# Swap by swap: a minibinder for a transcription elongation factor

The target was a transcription elongation factor from Pseudomonadota.

Target sequence: MQENDLILIDHDFIRLMAMPLSEELRAELERAIVVPRELITGKVVTMQSRVQYREETTGVCREVEIVFPEDADASLGRVSVLAPVGAALIGLTTGQCIDWIFPDGTVRQLTVLDVTYPARH

Starting binder sequence: QSKEEKILEKLKKILEELKHSFKKELFEEFKKLVEEFKKVMGSGESKEEFEKLIKSAAKLYKKYLKQKMNQ

In silico complex, binder last:
């Protein structure tokens, strides 16, 4: 598999696959490597993670929290996993880049710079 | 406990769960994988052999999860 291998924790895979998904996100999840949560190594974009990423064409860096649609809130930087940016980022690891088709028909390249997790431990 | 040992323990738990299920094919797939893991661990590991087993385990785990979701 190429550098586009996506990694999902099992809990996220189960919950996401139970949702109505776009064709592109469904295809992405079907290709993903699914790992038990307790066996994850490294920084993976998960549900409820906070992600710093760069849009490569513009060089603009942004930070978002990936959430389920009912928790989306642009004023808090919370992006639905079903929205274009959320769908593009889920399952990436730090340093990974993905080409994603946005609703305007453009293909944008996003690179994950860092991932942080909530303090719930 | 090593990453490989943690993976093996997870595989054994799944195998035990499947032992009493009607999912005979999936049970046999997990059984073969557990046996291969034990063999590589017992003979002195090569990183390459473990990487192949870990990839196989991930694919099988996804198949297992999909079957559970359909119940």
């Amino acid at each position: 598999m190429q550098e586009n291998d996506l990694i999902l924790i099992d809990h996220d895979f189960i919950r996401l696959m139970a949702m109505p998904l776009s064709e592109e996100l469904r295809a992405e999840l079907e290709r993903a490597i699914v790992v038990p949560r307790e066996l994850i190594t490294g920084k993976v974009v998960t549900m409820q993670s906070r992600v710093q990423y760069r849009e490569e064409t513009t060089g603009v860096c942004r930070e978002v929290e990936i959430v389920f649609p009912e928790d989306a809130d642009a004023s808090l930087g919370r992006v639905s996993v079903l929205a274009p940016v959320g769908a593009a980022l889920i399952g990436l690891t730090t340093g990974q880049c993905i080409d994603w088709i946005f609703p305007d028909g453009t293909v944008r390249q996003l690179t994950v710079l860092d991932v942080t997790y909530p303090a719930r431990h | 406990q090593s990453k490989e040992e943690k993976i093996l323990e997870k595989l054994k738990k799944i195998l035990e769960e499947l032992k009493h299920s009607f999912k005979k094919e999936l049970f046999e797939e997990f059984k073969k994988l557990v046996e291969e893991f034990k063999k590589v661990m017992g003979s002195g590991e090569s990183k390459e052999e473990f990487e192949k087993l870990i990839k196989s385990a991930a694919k099988l785990y996804k198949k297992y999860l999909k079957q559970k979701m359909n119940q």

All structures and effects on binding described here were computed, not measured.

## Round 1: Y61N

In the starting binder, the first template, Tyr61 on helix 3 hydrogen-bonded to target Asp10 and packed against Asp10, Val34 and Pro36. Y61N was predicted to impair binding severely and was dropped. No reliable pose emerged, probably because asparagine lacked the ring's reach and packing surface.

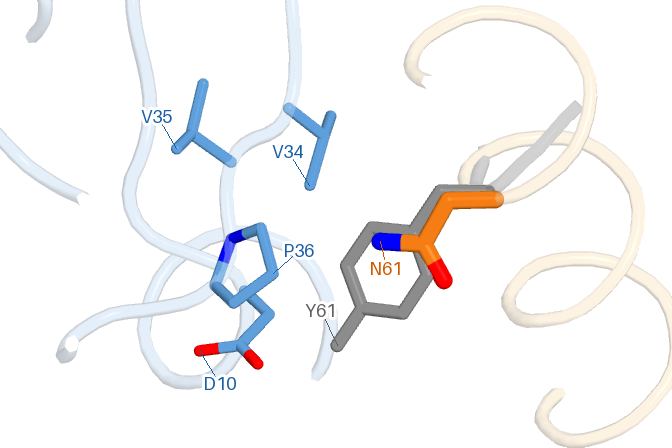
Y61N overlaid on the template pose, with the old side chain gray, the new orange, and target Asp10, Val34, Val35 and Pro36 blue. The close-ups each come from a single predicted structure, whose polar contacts are dashed; some don't hold up in repeat predictions, and the text doesn't count them.

## Round 2: I7E

Binder Ile7, on helix 1, only grazed target Leu39. The predicted effect of I7E was strongly negative, so the template stood. The complex could not be modelled confidently, which so marginal a contact did not explain.

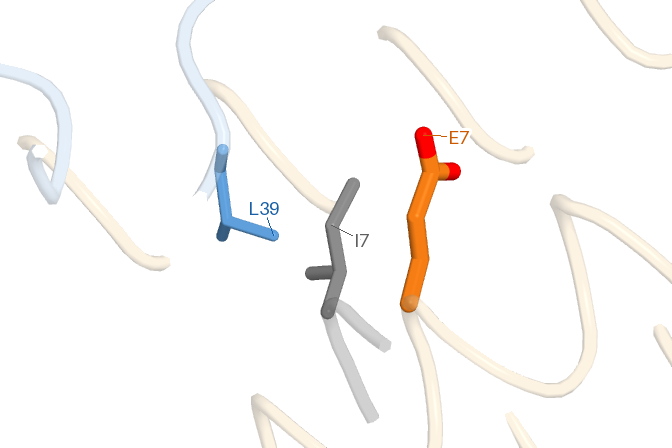
I7E overlaid on the template pose beside target Leu39.

## Round 3: K6G

K6G removed a helix 1 side chain that rested on target Leu39. The swap was predicted to impair binding and was discarded. Gly6 hardly reached Leu39, and glycine's flexibility may also have loosened the helix.

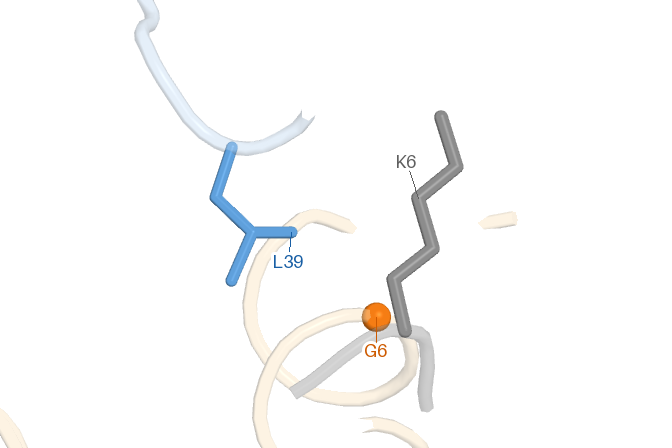
K6G beside target Leu39.

## Round 4: E48K

Binder Glu48, on helix 3, had no lasting target contact. Reversing its charge with E48K had a positive predicted effect, and this variant became the template.

Lys48 made no steady contact either, but the pose shifted. Binder Phe27 and Lys31 met target Pro36, and binder Val34 met target Leu39, while binder Lys10 lost its packing on Pro36 and its salt bridge to target Glu38. The benefit was presumably indirect.

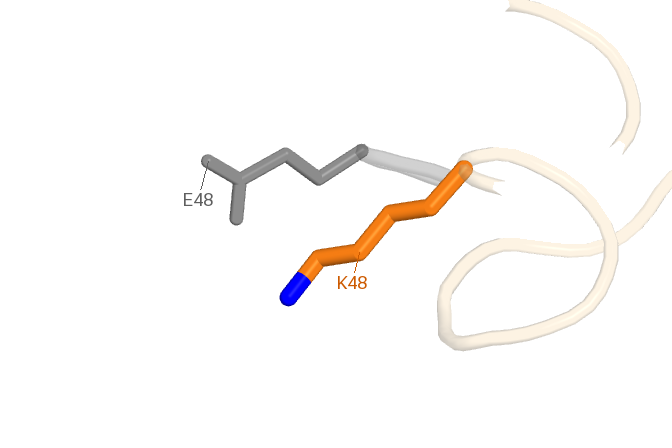
E48K, with the old binder overlaid on the new pose and no target residue near enough to draw.

## Round 5: K10T/G42E

Neither binder Lys10 on helix 1 nor Gly42 on helix 2 now touched the target consistently. K10T/G42E was predicted to impair binding and was not kept.

The pose moved again, leaving Thr10 just brushing target Pro36 and Leu39. Binder Lys6 gained packing on Leu39, and Tyr61 on target Val34, but the contacts acquired in round 4 vanished. That exchange may have been unfavorable, though neither swap could be blamed individually.

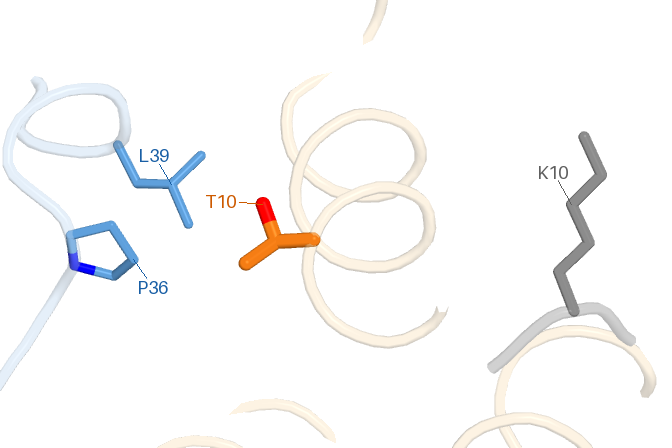
K10T near target Pro36 and Leu39, with the old binder overlaid on the new pose.

## Round 6: I7E/K10T

I7E/K10T changed two binder residues a turn apart on helix 1, both without steady target contacts. The pair was predicted to improve binding greatly and joined E48K in the template.

Glu7 packed against target Leu39, Thr10 against Pro36, Glu38 and Leu39, and binder Ile14 against Pro36. Binder Phe27, Lys31 and Val34 lost their contacts. Each swap had fared poorly in another background, suggesting that seating helix 1 on this patch depended on the combination, perhaps including Lys48.

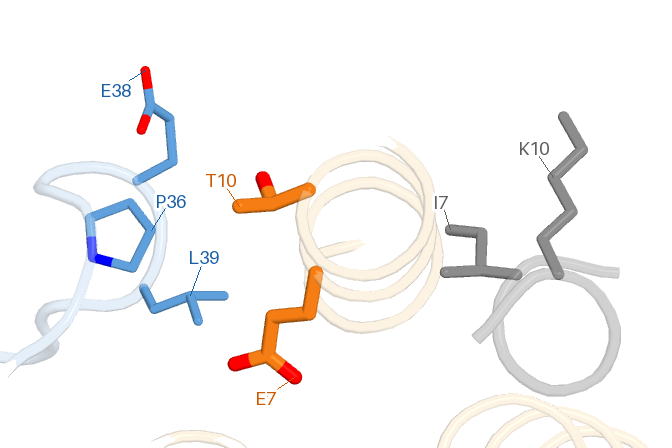
I7E/K10T near target Pro36, Glu38 and Leu39, with the old binder overlaid on the new pose.

## Round 7: Y61K/K62S

Binder Tyr61 still hydrogen-bonded to target Asp10, and now packed against Asp10, Val35 and Pro36. Its neighbor Lys62 lay against target Phe13 and Val34 and hydrogen-bonded to the backbone of Leu29, Glu30 and Ala32. For Y61K/K62S, the predicted effect was strongly negative, and the template stayed.

No dependable pose remained. Lysine can cross a hydrophobic surface and offer its charged tip to carbonyls at a helix end. Serine was probably too short for this, although losing the tyrosine ring could also account for the result.

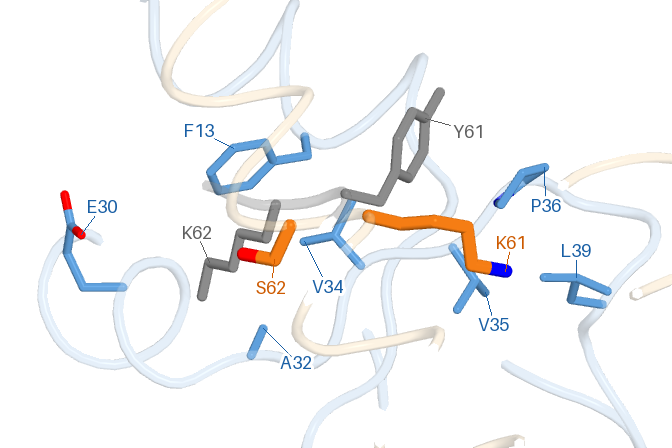
Y61K/K62S overlaid on the template pose near target Phe13, Glu30, Ala32, Val34 and Pro36.

## Round 8: E7I

E7I restored isoleucine where binder Glu7 lay against target Leu39. This reversal was predicted to impair binding sharply, so Glu7 remained.

Ile7 still reached Leu39, and binder Lys62 gained packing on target Glu30, but Thr10 lost Pro36 and Leu39, and binder Ile14 lost Pro36. In this background, Glu7 apparently helped position the rest of helix 1.

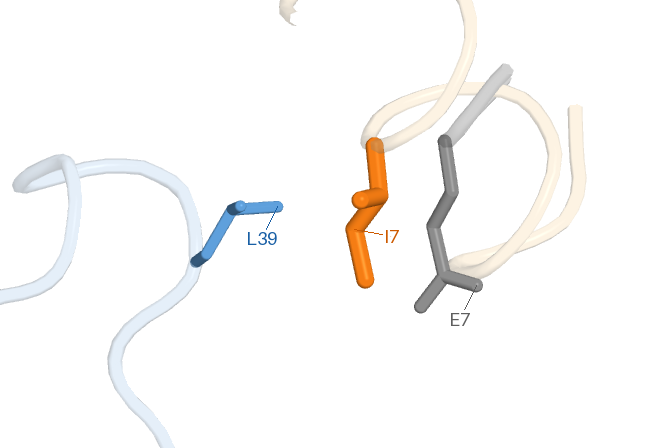
E7I beside target Leu39, with the old binder overlaid on the new pose.

## Round 9: Y61S

Y61S replaced the binder ring spanning target Asp10, Val35 and Pro36. Its predicted effect was strongly negative, and it was rejected. The binder could not be placed reliably, suggesting that a hydroxyl on a short side chain was no substitute for tyrosine.

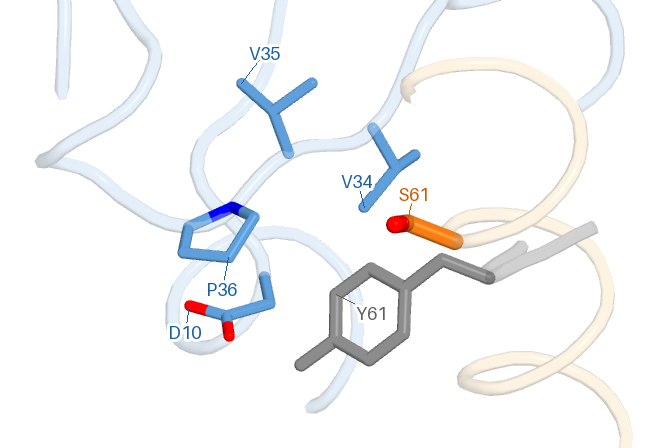
Y61S overlaid on the template pose near target Asp10, Val34, Val35 and Pro36.

## Round 10: I14M/I54Y/K62W

Binder Ile14 touched target Pro36, Ile54 on helix 3 skimmed Leu39, and Lys62 bonded to the target backbone. I14M/I54Y/K62W was predicted to impair binding severely, leaving the template unchanged. No convincing pose appeared. Tryptophan probably could not reproduce lysine's hydrogen bonds, but the other swaps may have contributed.

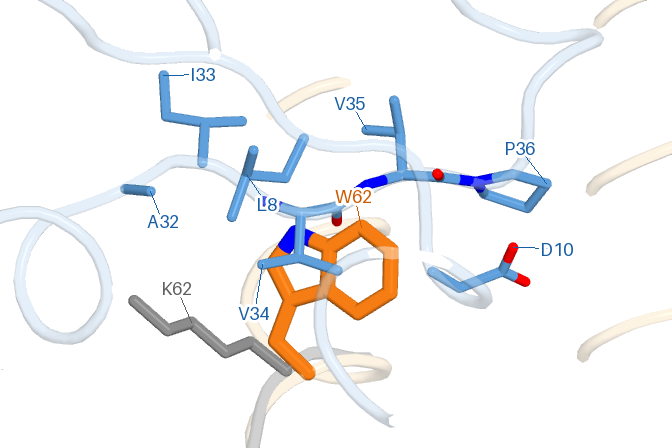
K62W overlaid on the template pose near target Asp10, Ala32, Ile33 and Val34.

## Round 11: E7Q

E7Q removed the charge from binder Glu7, the partner of target Leu39. The predicted effect was essentially neutral, and the template kept glutamate. Gln7 also packed against Leu39, so side-chain shape and polarity seemed to matter more than negative charge.

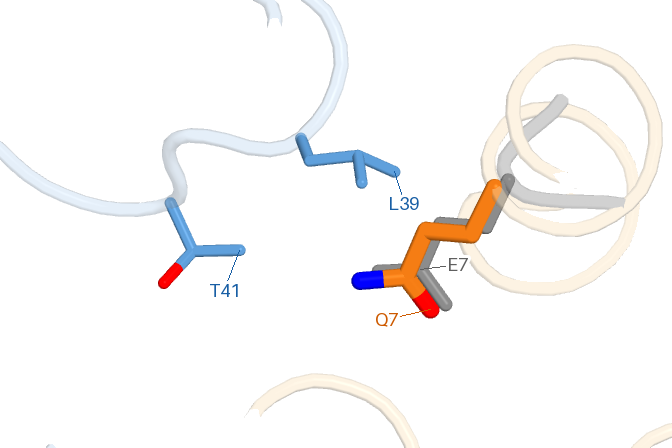
E7Q beside target Leu39 and Thr41.

## Round 12: Y61F/K62L

Y61F/K62L removed the binder groups that hydrogen-bonded to target Asp10 and the backbone around Glu30, while retaining hydrophobic bulk. A large negative effect was predicted, and both swaps were dropped. The pose became uncertain, suggesting that packing alone was insufficient at one or both positions.

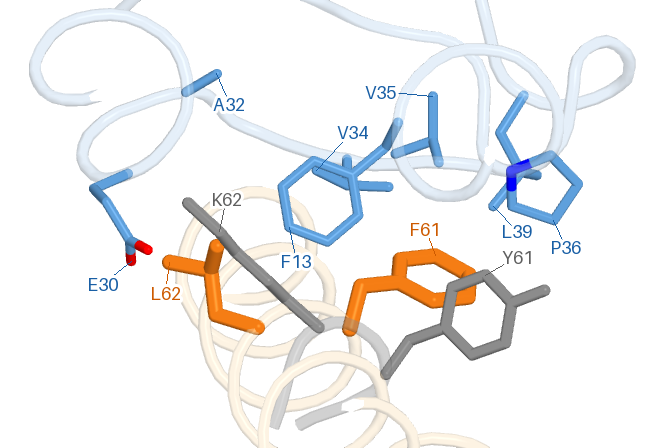
Y61F/K62L overlaid on the template pose near target Phe13, Glu30, Ala32, Val34 and Pro36.

## Round 13: K3A/T10P/L11R

On binder helix 1, Lys3 grazed target Thr41, Thr10 sat against Pro36, Glu38 and Leu39, and Leu11 brushed Leu39. K3A/T10P/L11R was predicted to impair binding greatly and was discarded. No trustworthy pose was found. Proline plausibly disrupted the helix, though its effect was not isolated.

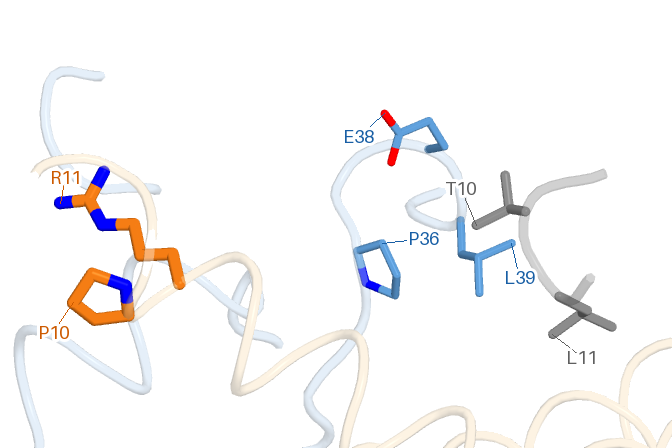
T10P/L11R overlaid on the template pose near target Pro36, Glu38 and Leu39.

## Round 14: Y61R/K62E

Y61R/K62E replaced the binder ring beside target Asp10 and reversed the charge facing the target backbone. The predicted effect was strongly negative, so the template held. Modelling gave no reliable complex. Glutamate's carboxylate cannot donate hydrogen bonds to carbonyls, and arginine may have fitted the ring's site poorly.

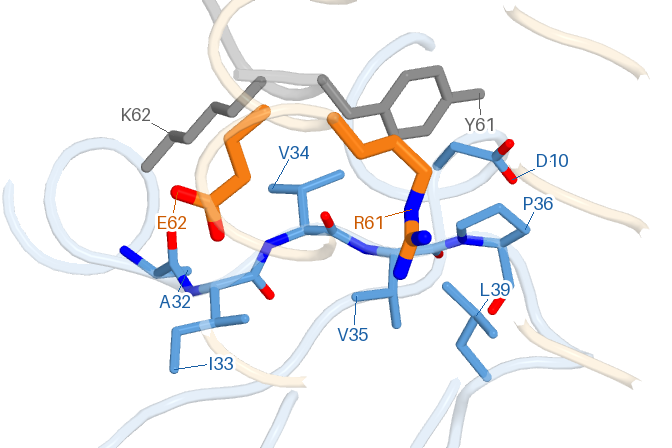
Y61R/K62E overlaid on the template pose near target Asp10, Ala32, Val34 and Pro36.

## Round 15: K3A/L65F/M69R

Binder Lys3 lightly touched target Thr41. On helix 3, Leu65 rested on target Asp10, and Met69 covered target Phe13, Ile14 and Met17. K3A/L65F/M69R was predicted to impair binding severely and was set aside.

The binder adopted a different pose, with Ala3 making no steady contact, Phe65 against target Phe13 and Val34, and Arg69 retaining only Phe13. Putting a charge on a hydrophobic patch was a plausible cause, as was the added bulk at position 65.

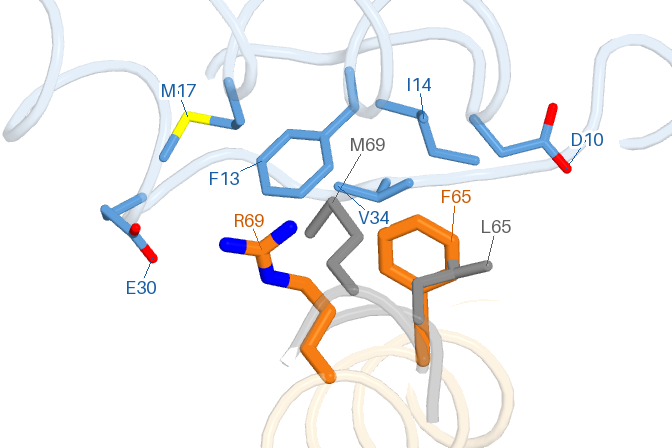
L65F/M69R with target Asp10, Phe13, Ile14, Met17, Glu30 and Val34.

## Round 16: K3R/E7R/Y61F

Binder Lys3 skimmed target Thr41, Glu7 contacted Leu39, and Tyr61 hydrogen-bonded to Asp10. K3R/E7R/Y61F had a strongly negative predicted effect and was not carried forward. No pose could be assigned with confidence. The missing hydroxyl may have mattered, but so might the long, positive Arg7.

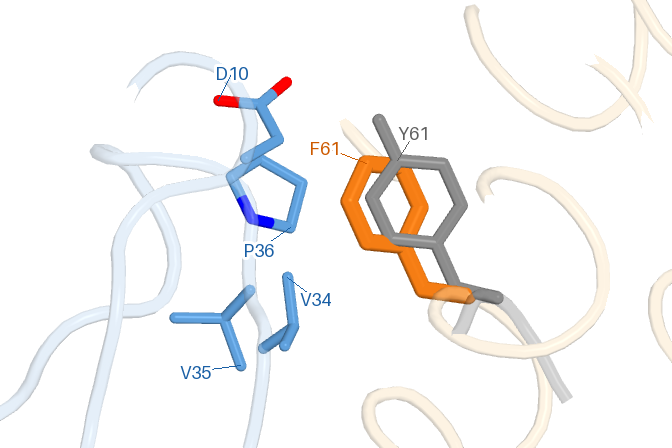
Y61F with target Asp10, Val34, Val35 and Pro36.

## Round 17: K3R/V40A/K52R

Binder Lys3 only just reached target Thr41, while Val40 on helix 2 and Lys52 on helix 3 had no lasting target contacts. K3R/V40A/K52R was predicted to improve binding and became the template.

Arg3 packed against Thr41, whereas Ala40 and Arg52 stayed outside the interface. Arginine's longer reach at position 3 offered one explanation, but indirect effects of the other swaps could not be excluded.

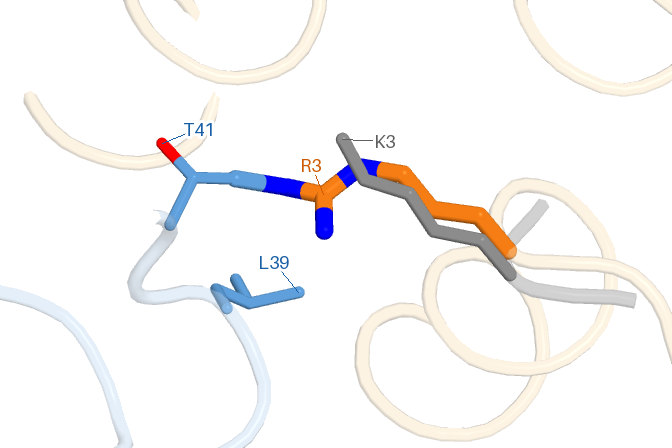
K3R beside target Leu39 and Thr41.

## The final design

The best design came from round 17 and carried K3R/I7E/K10T/V40A/E48K/K52R. Its interface was modelled confidently, and together the swaps were predicted to improve binding greatly over the start.

Final binder sequence: QSREEKELETLKKILEELKHSFKKELFEEFKKLVEEFKKAMGSGESKKEFERLIKSAAKLYKKYLKQKMNQ

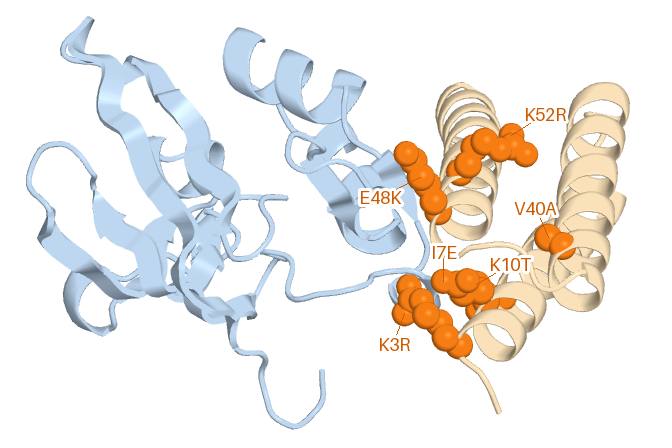
The final complex, with the target pale blue, the binder pale orange, and side chains that differ from the start as orange spheres.

## What this target wants from a binder

The predictions favored preserving the binder's helix 3 anchors: Tyr61, with a hydroxyl for target Asp10 and a ring for Val35 and Pro36, and Lys62, a long, positive hydrogen-bond donor for the backbone of Leu29, Glu30 and Ala32. Every variant altering either lost a reliable pose, although Lys62 was never changed alone.

More tentatively, they favored aliphatic Leu65 against target Asp10 and hydrophobic Met69 over target Phe13, Ile14 and Met17. Binder Lys55 and Lys66 formed salt bridges to target Asp5 and Glu30, respectively, but were never varied.

On helix 1, the predictions favored glutamate or glutamine at position 7 together with Thr10, which with binder Ile14 covered target Pro36 and Leu39. Arg3 possibly added support at target Thr41. They argued against glycine at position 6 and short side chains at 61 and, from combined swaps only, against proline within helix 1 or a charge at 69. Positions 7 and 10 were best judged together, since the same swap could help or harm predicted binding depending on its background.